The target was a DPANN-group Phage-Barnase-EndoU-ColicinE5/D-RelE like nuclease 2 domain-containing protein, or possibly one domain of it: MPHIFQIKDKSGRKIHLSKERWSHIQKHPDMSDKIEQIKETLTNPATITEFDYDPDVKFYFRYYKERKEYLFISVKYLNGEGFIITSFHTDKIK

The starting design was an 87-residue minibinder: GLRAVLREIVTKYGEAIVKQIIGLQGPESVRSDRFWRDIKILWSDSPDGAVEMALSDESEETKREVLRIALEIRDEVLARLRRELNQ

The two are predicted to dock like this:
């Protein structure tokens, strides 16, 4: 399936968003028009954390002032490249 | 049995997700409906790889049934964790 996009994140690793994953993300509250914010969060995140349960998964966060919320993106890395698992708006992180 | 094994795997995965998001958003976050909605979204979109690997050789009928059971266990785990953390 063709990708919606592929970009390099802040660290230079390729990350893609598949059509299938985008169809799921669009169903989350207020996510239907957030392609550019997803790209922005991958390239200029406020914070990147590693999922403790699975070190191949990274969490990207970026604050959006207009919503007073963070955009959250979960990325799975396989063989040095990543794919977006999911994304949604979430509460403030500490 | 199968359900007992699934319960162990699914419970460990769910506890890990909840614990980490508490660390990121603070312990008071568990009081909000939003926290639990966000956890359910994250979990639903991020299936546990151990469950998927265990199913790799099974029929499509078996995979469908295991996924149904795992989703039931997920809902039970989230309800239990929400109750316990808000006591």
């Amino acid at each position: 399936m063709p990708h919606i996009f592929q970009i390099k994140d802040k660290s230079g690793r390729k990350i893609h968003l598949s059509k299938e994953r985008w169809s799921h993300i669009q169903k989350h509250p207020d996510m239907s028009d957030k392609i550019e914010q997803i790209k922005e969060t991958l390239t200029n995140p406020a914070t990147i954390t590693e999922f403790d349960y699975d070190p191949d998964v990274k969490f990207y966060f970026r604050y959006y002032k207009e919503r007073k919320e963070y955009l959250f993106i979960s990325v799975k890395y396989l063989n040095g490249e990543g794919f977006i698992i999911t994304s949604f708006h979430t509460d403030k992180i500490k | 049995g199968l359900r007992a094994v699934l319960r162990e795997i699914v419970t460990k995965y769910g506890e890990a997700i909840v614990k980490q998001i508490i660390g990121l958003q603070g312990p008071e976050s568990v009081r909000s409906d939003r926290f639990w909605r966000d956890i359910k979204i994250l979990w639903s979109d991020s299936p546990d790889g151990a469950v998927e690997m265990a199913l790799s050789d099974e029929s499509e009928e078996t995979k469908r049934e295991v996924l149904r059971i795992a989703l039931e266990i997920r809902d039970e785990v989230l309800a239990r964790l929400r109750r316990e953390l808000n006591q």

All structures and binding effects described here were computed, not measured.

The site lay mostly on the target's strands, where Phe51, Phe59, Phe61, Phe72 and Phe88 offered an aromatic surface, with Tyr53 on a loop and polar partners in Arg21, His28, Glu69, Thr86 and Thr90. The binder's first helix covered the Phe51 and Tyr53 region, and its third lay across Thr86 and Phe88. Each step edited the best design so far, called the parent, and was compared with it.

## Step 1: Q20S+D38Q

Q20S+D38Q was predicted to be deleterious. Binder Gln20 had hydrogen-bonded to the backbone of target Glu50 and Asp52 and rested against Phe51, Asp52 and Phe59, which serine scarcely reached. Binder Gln38 kept target Phe88 and Thr90 and added a bond to the His89 backbone. Position 20 looked the likelier cause, though neither edit was tested alone.

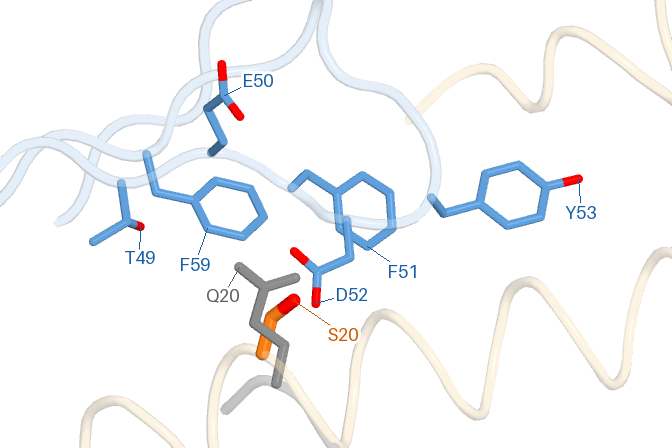
Q20S near target Glu50, Phe51, Asp52 and Phe59, with the old side chain gray, the new one orange and target residues blue. The close-ups each come from a single predicted structure, whose polar contacts are dashed; a bond that most other predictions lack is treated as absent in the text.

## Step 2: Y13M

Y13M came out far behind in the prediction. In the binder's first helix, Tyr13 had lain against target Phe51 and Tyr53, whereas methionine met only Tyr53. The binder shifted, and its Gln20 lost its bonds to the target backbone, suggesting that the ring helped position the helix.

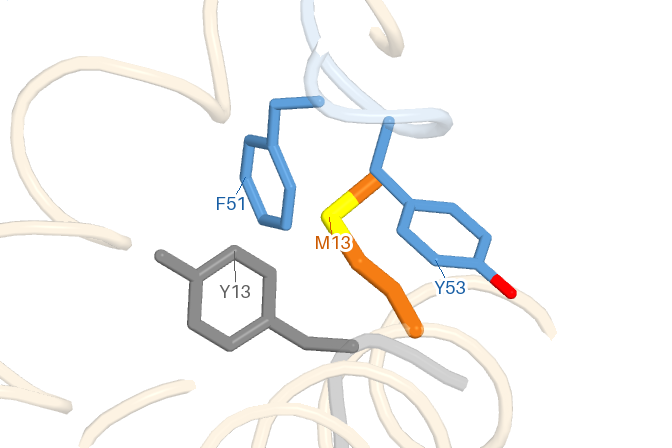
Y13M beside target Phe51 and Tyr53.

## Step 3: Q20R+D45Q

Q20R+D45Q gave a much poorer predicted binder. Arginine kept the bond to the target's Glu50 backbone but not to Asp52. In the binder's third helix, Asp45 had hydrogen-bonded to target Arg21, His28 and Thr86, while glutamine merely leaned on Phe83 in a shifted pose. Both helices lost polar anchors, so either edit could have contributed.

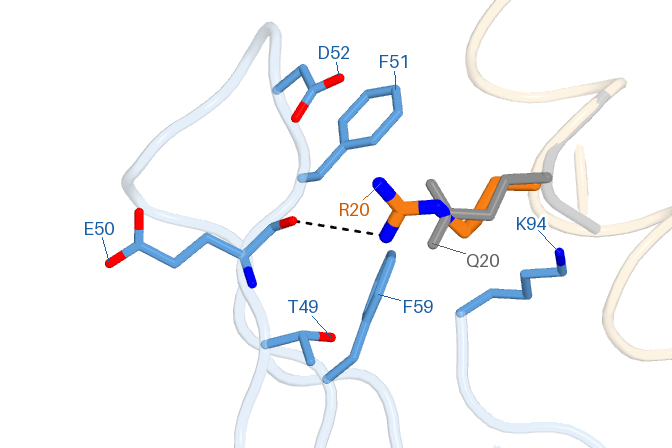
Q20R near target Glu50, Asp52, Phe59 and Lys94, with the parent overlaid on the new pose.

## Step 4: P27D+I41M

P27D+I41M was inferior by the score. Position 27, in the binder's second helix, had no lasting target contact before or after. Binder Ile41 had sat against target His28 and Phe88, but methionine met Arg21 and His24 in a different binding arrangement. The two effects could not be separated.

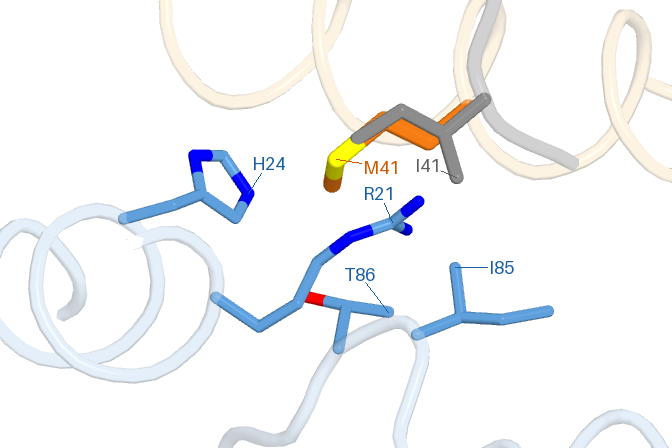
I41M near target Arg21 and His24, with the parent overlaid on the new pose.

## Step 5: D45Q

With D45Q alone, the design was expected to be a weaker binder. The backbone hydrogen bond to target Arg21 survived, but bonds to His28 and Thr86 gave way to contact with Ile85. A short, charged carboxylate probably suited these partners better than a longer, neutral amide.

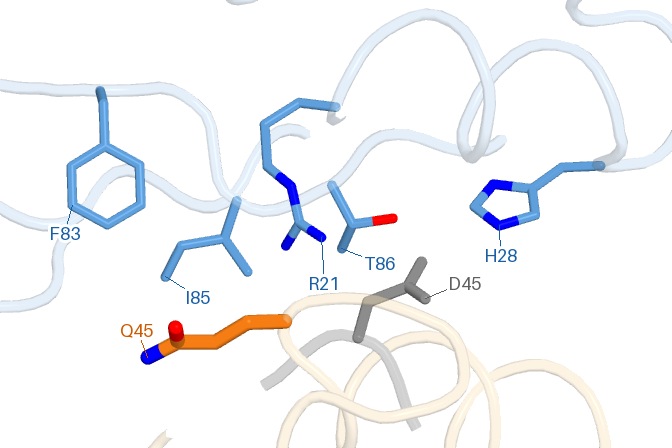
D45Q among target Arg21, His28, Ile85 and Thr86.

## Step 6: Y13L

Y13L came out behind the parent in the prediction. Leucine still touched target Phe51 and Tyr53, so the contacts alone did not explain the drop. A flat aromatic ring may have fitted those rings better than a branched aliphatic chain.

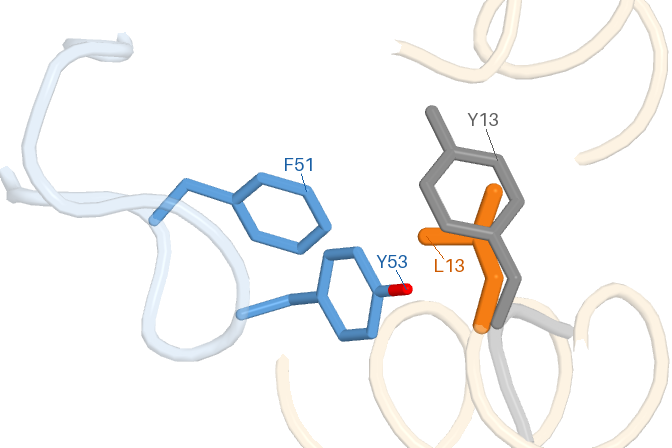
Y13L beside target Phe51 and Tyr53.

## Step 7: R34T

R34T was predicted to be strongly deleterious. Arg34, in the binder's third helix, had formed a salt bridge with target Glu69, bonded to the His89 backbone and touched Thr90. Threonine, lacking that reach and charge, lay by target Lys27 and His28. The pose shifted, and binder Gln20 also lost its hydrogen bonds.

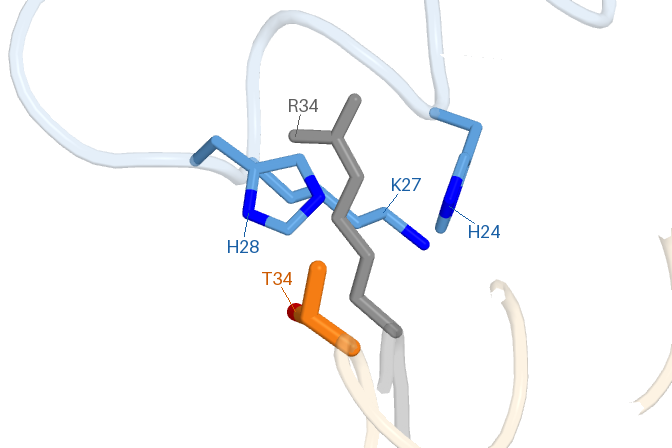
R34T near target Lys27 and His28, with the parent overlaid on the new pose.

## Step 8: S46V

S46V made a poorer predicted binder. Ser46, in the binder's third helix, had only grazed target Ile85, and valine settled against it. This added hydrophobic contact left the decline unexplained.

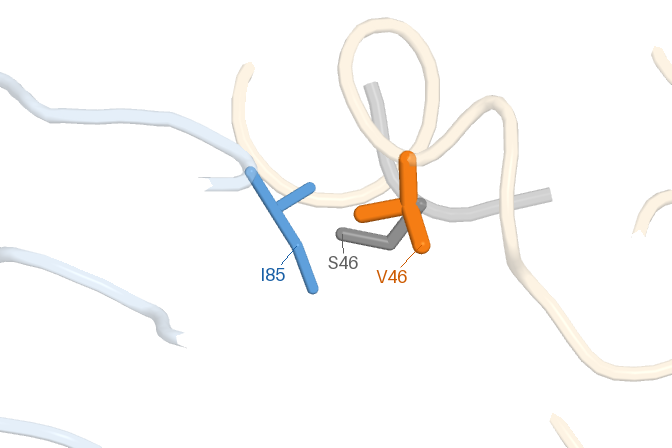
S46V beside target Ile85.

## Step 9: D45G

By the score, D45G was far inferior, and the binder could not be placed reliably. Glycine removed the side chain that had engaged target His28 and Thr86, and its flexibility may also have loosened the helix.

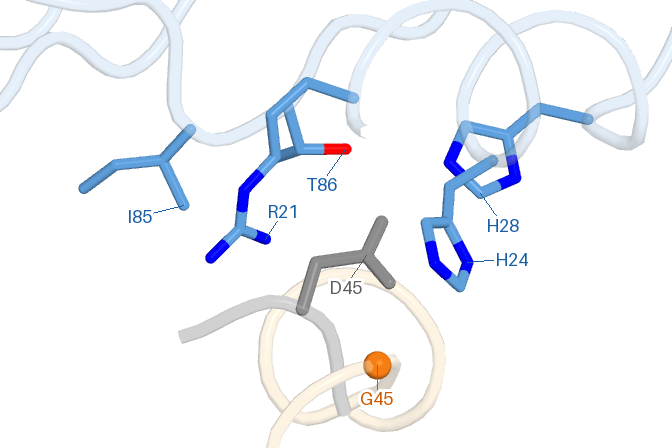
D45G overlaid on the parent's pose, near target Arg21, His28 and Thr86.

## Step 10: Y13V

The Y13V variant was expected to be a much weaker binder. Valine kept target Tyr53 but lost Phe51, and the binder docked differently. It was probably too short to span both rings as tyrosine had.

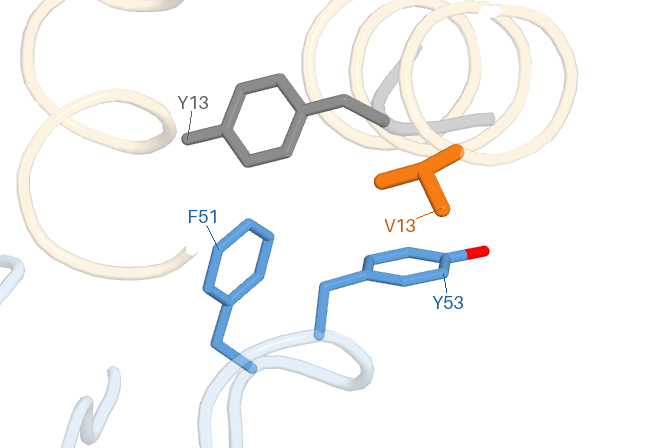
Y13V beside target Phe51 and Tyr53.

## Step 11: A16S+L42I

A16S+L42I fell far behind in the prediction. In the binder's first helix, Ser16 added target Phe51 to alanine's contact with Tyr53. Binder Leu42 had nestled against target Phe72 and Phe88, but isoleucine met Thr86 instead, and binder Asp45 lost its bond to target His28. Branching nearer the backbone may have spoiled the fit, although the serine could not be ruled out.

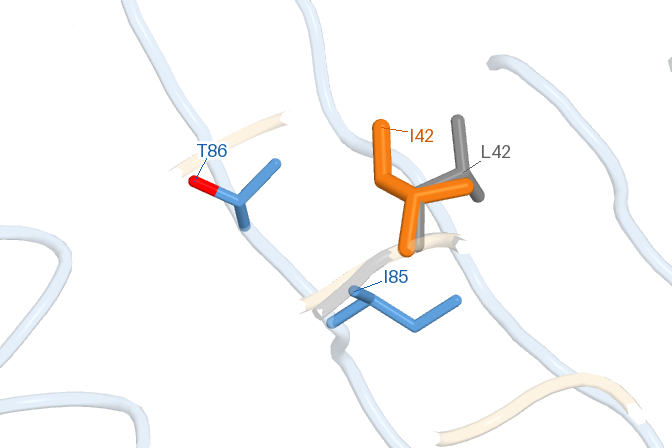
L42I near target Ile85 and Thr86, with the parent overlaid on the new pose.

## Step 12: Q25L+D45W

Q25L+D45W was predicted to be highly deleterious, and no dependable complex emerged. Leucine could not replace the hydrogen bond from binder Gln25 to target Thr90, while tryptophan put a bulky ring where aspartate had met target His28 and Thr86. Either might have been enough.

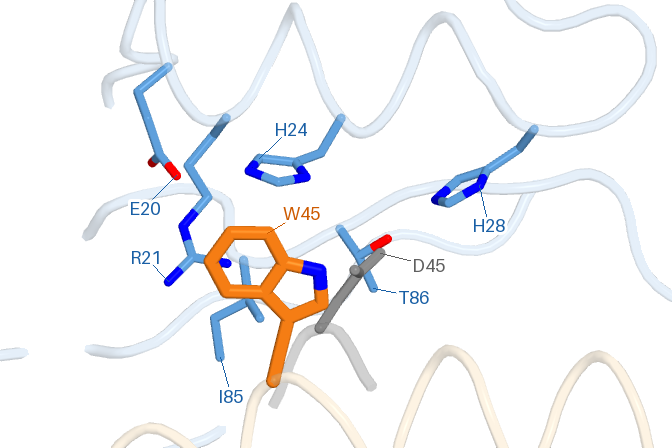
D45W overlaid on the parent's pose, near target Arg21, His28 and Thr86.

## Step 13: Y13E

Y13E yielded a far poorer predicted binder. Glutamate lost target Phe51 and only brushed Tyr53, and the shifted binder gave up hydrogen bonds at Gln20, Leu24 and Gln25. A carboxylate presumably matched this aromatic patch badly.

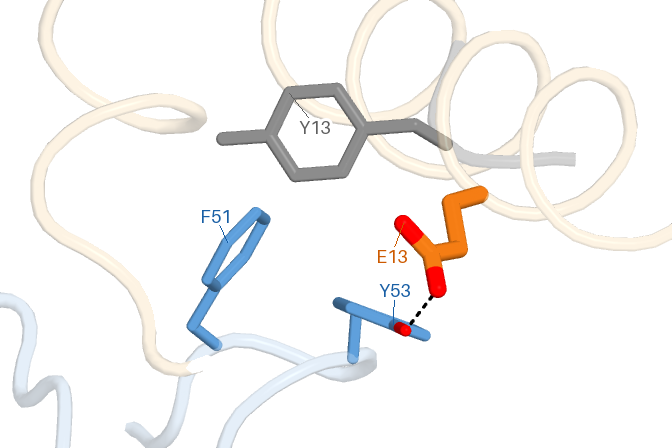
Y13E beside target Phe51 and Tyr53.

## Step 14: I21F

I21F was predicted to be beneficial. Ile21, in the binder's first helix, had hardly reached target Phe59, whereas phenylalanine lay against both Phe59 and Phe72. The larger ring seemed to fill unused space on the aromatic surface. This variant became the parent.

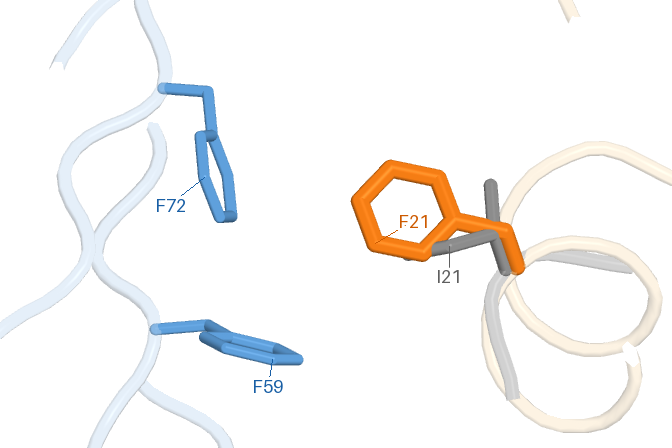
I21F beside target Phe59 and Phe72.

## Step 15: R34H

R34H was far inferior to the new parent by the score. Arginine's links to target Glu69, His89, Thr90 and Asp91 disappeared, and in a different pose histidine lay by His24 and Lys27 and hydrogen-bonded to His28. As with threonine, the likely problem was the loss of a long, positive side chain.

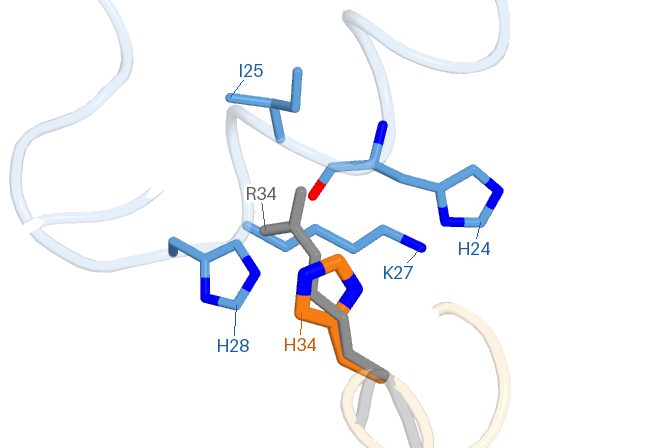
R34H near target His24, Lys27 and His28, with the parent overlaid on the new pose.

## Step 16: D38F+I41V

D38F+I41V was expected to give a much weaker binder, and its placement was uncertain. Both third-helix residues had touched target Phe88, with the aspartate also bonding to Thr90 and the isoleucine meeting His28. A lost hydrogen bond, crowding or reduced packing could each have contributed.

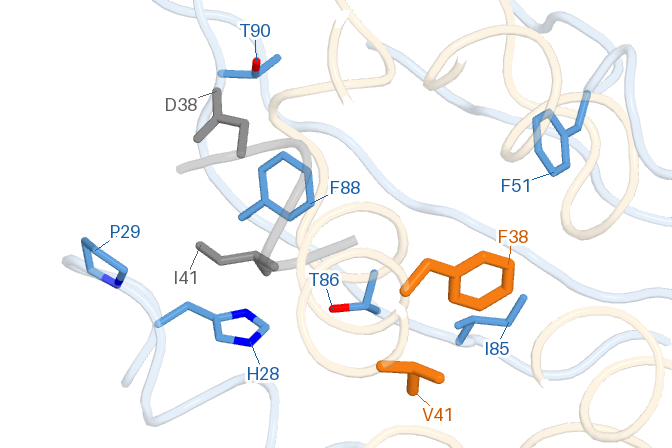
D38F+I41V overlaid on the parent's pose, near target His28, Phe88 and Thr90.

## Step 17: E28I

The prediction put E28I far behind, with no trustworthy pose. Glu28, in the binder's second helix, had only skimmed target Lys92, so direct contacts did not account for so large an effect.

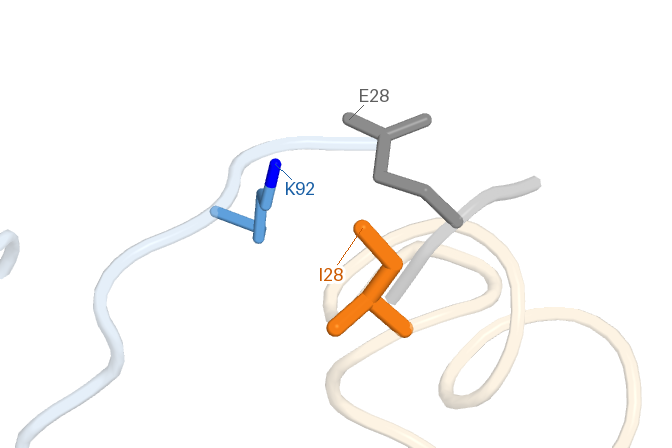
E28I near target Lys92.

## Step 18: A16L+R37L

A16L+R37L produced a much poorer predicted binder. In the parent, Ala16 had fitted against target Phe51 and Tyr53, but leucine kept only Tyr53. Binder position 37 went from glancing contact with target Pro29 and His89 to resting on His24 in a different pose. Extra bulk at 16 or lost charge at 37 may have been responsible.

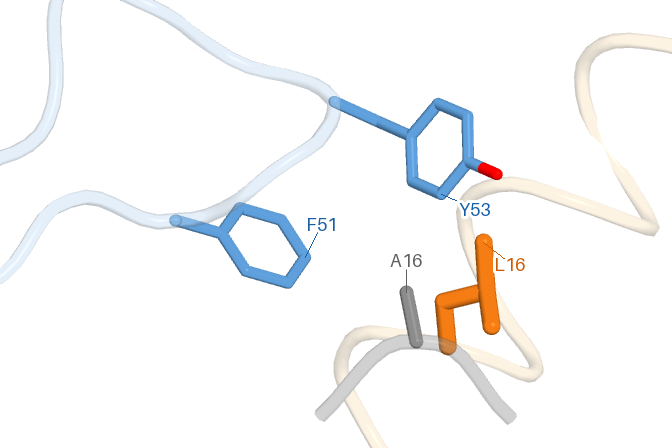
A16L beside target Phe51 and Tyr53.

## Step 19: P47L+G49V

P47L+G49V came out far ahead in the prediction and was kept. In the binder's third helix, Leu47 gave up proline's contact with target Ile85, while Val49 covered target Arg21, Phe83 and Ile85, where glycine had made no lasting contact. Binder Asp45 traded its backbone bond to target Arg21 for a salt bridge, and binder Arg37 and Leu42 gained target Pro29 and Phe59, respectively. New packing and the replacement of two poor helix formers may both have helped, but neither edit was isolated.

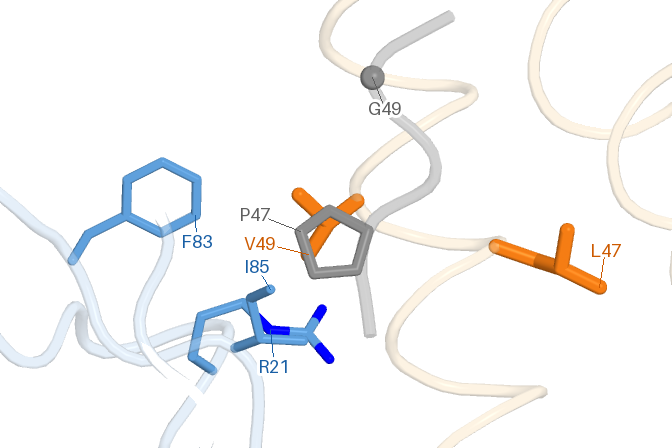
P47L+G49V near target Arg21, Phe83 and Ile85, with the parent overlaid on the new pose.

## What the predictions favored

The best design carried I21F+P47L+G49V and was a far better predicted binder than the start: GLRAVLREIVTKYGEAIVKQFIGLQGPESVRSDRFWRDIKILWSDSLDVAVEMALSDESEETKREVLRIALEIRDEVLARLRRELNQ

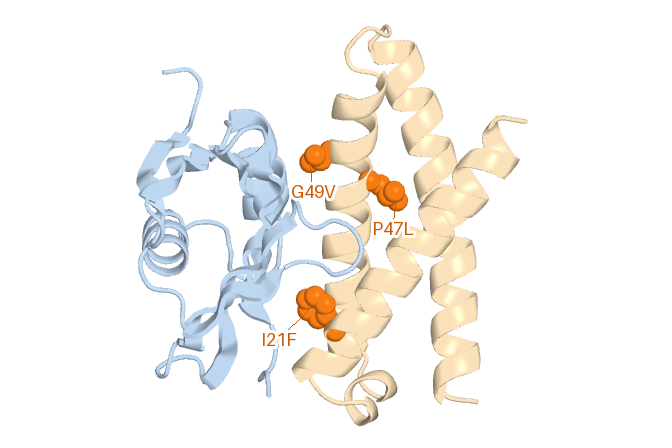
The whole final complex, with the target pale blue, the binder pale orange and side chains that differ from the start as orange spheres.

On the binder's first helix, the predictions favored aromatic rings facing the target's own: Tyr13 against Phe51 and Tyr53, and Phe21 against Phe72. The best design also kept a small Ala16 and a Gln20 long enough to hydrogen-bond to the target backbone.

On the third helix, they favored a long, positive Arg34 for target Glu69 and a short, acidic Asp45 for target Arg21, His28 and Thr86. Between these, binder Asp38 bonded to target Thr90, and hydrophobic Ile41 and Leu42 covered target Phe88. Further along, binder Val49, introduced with Leu47, extended the packing to target Phe83 and Ile85. The preferences at binder positions 13, 21, 34 and 45 rested on single edits, and the others only on paired ones.

The predictions argued against non-aromatic replacements for binder Tyr13, shortening Arg34, and removing the carboxylate of Asp45. They also argued against adding hydrophobic side chains indiscriminately, as at binder positions 28 and 46. Extra packing was favored where it reached the target's phenylalanines and left the polar anchors in place.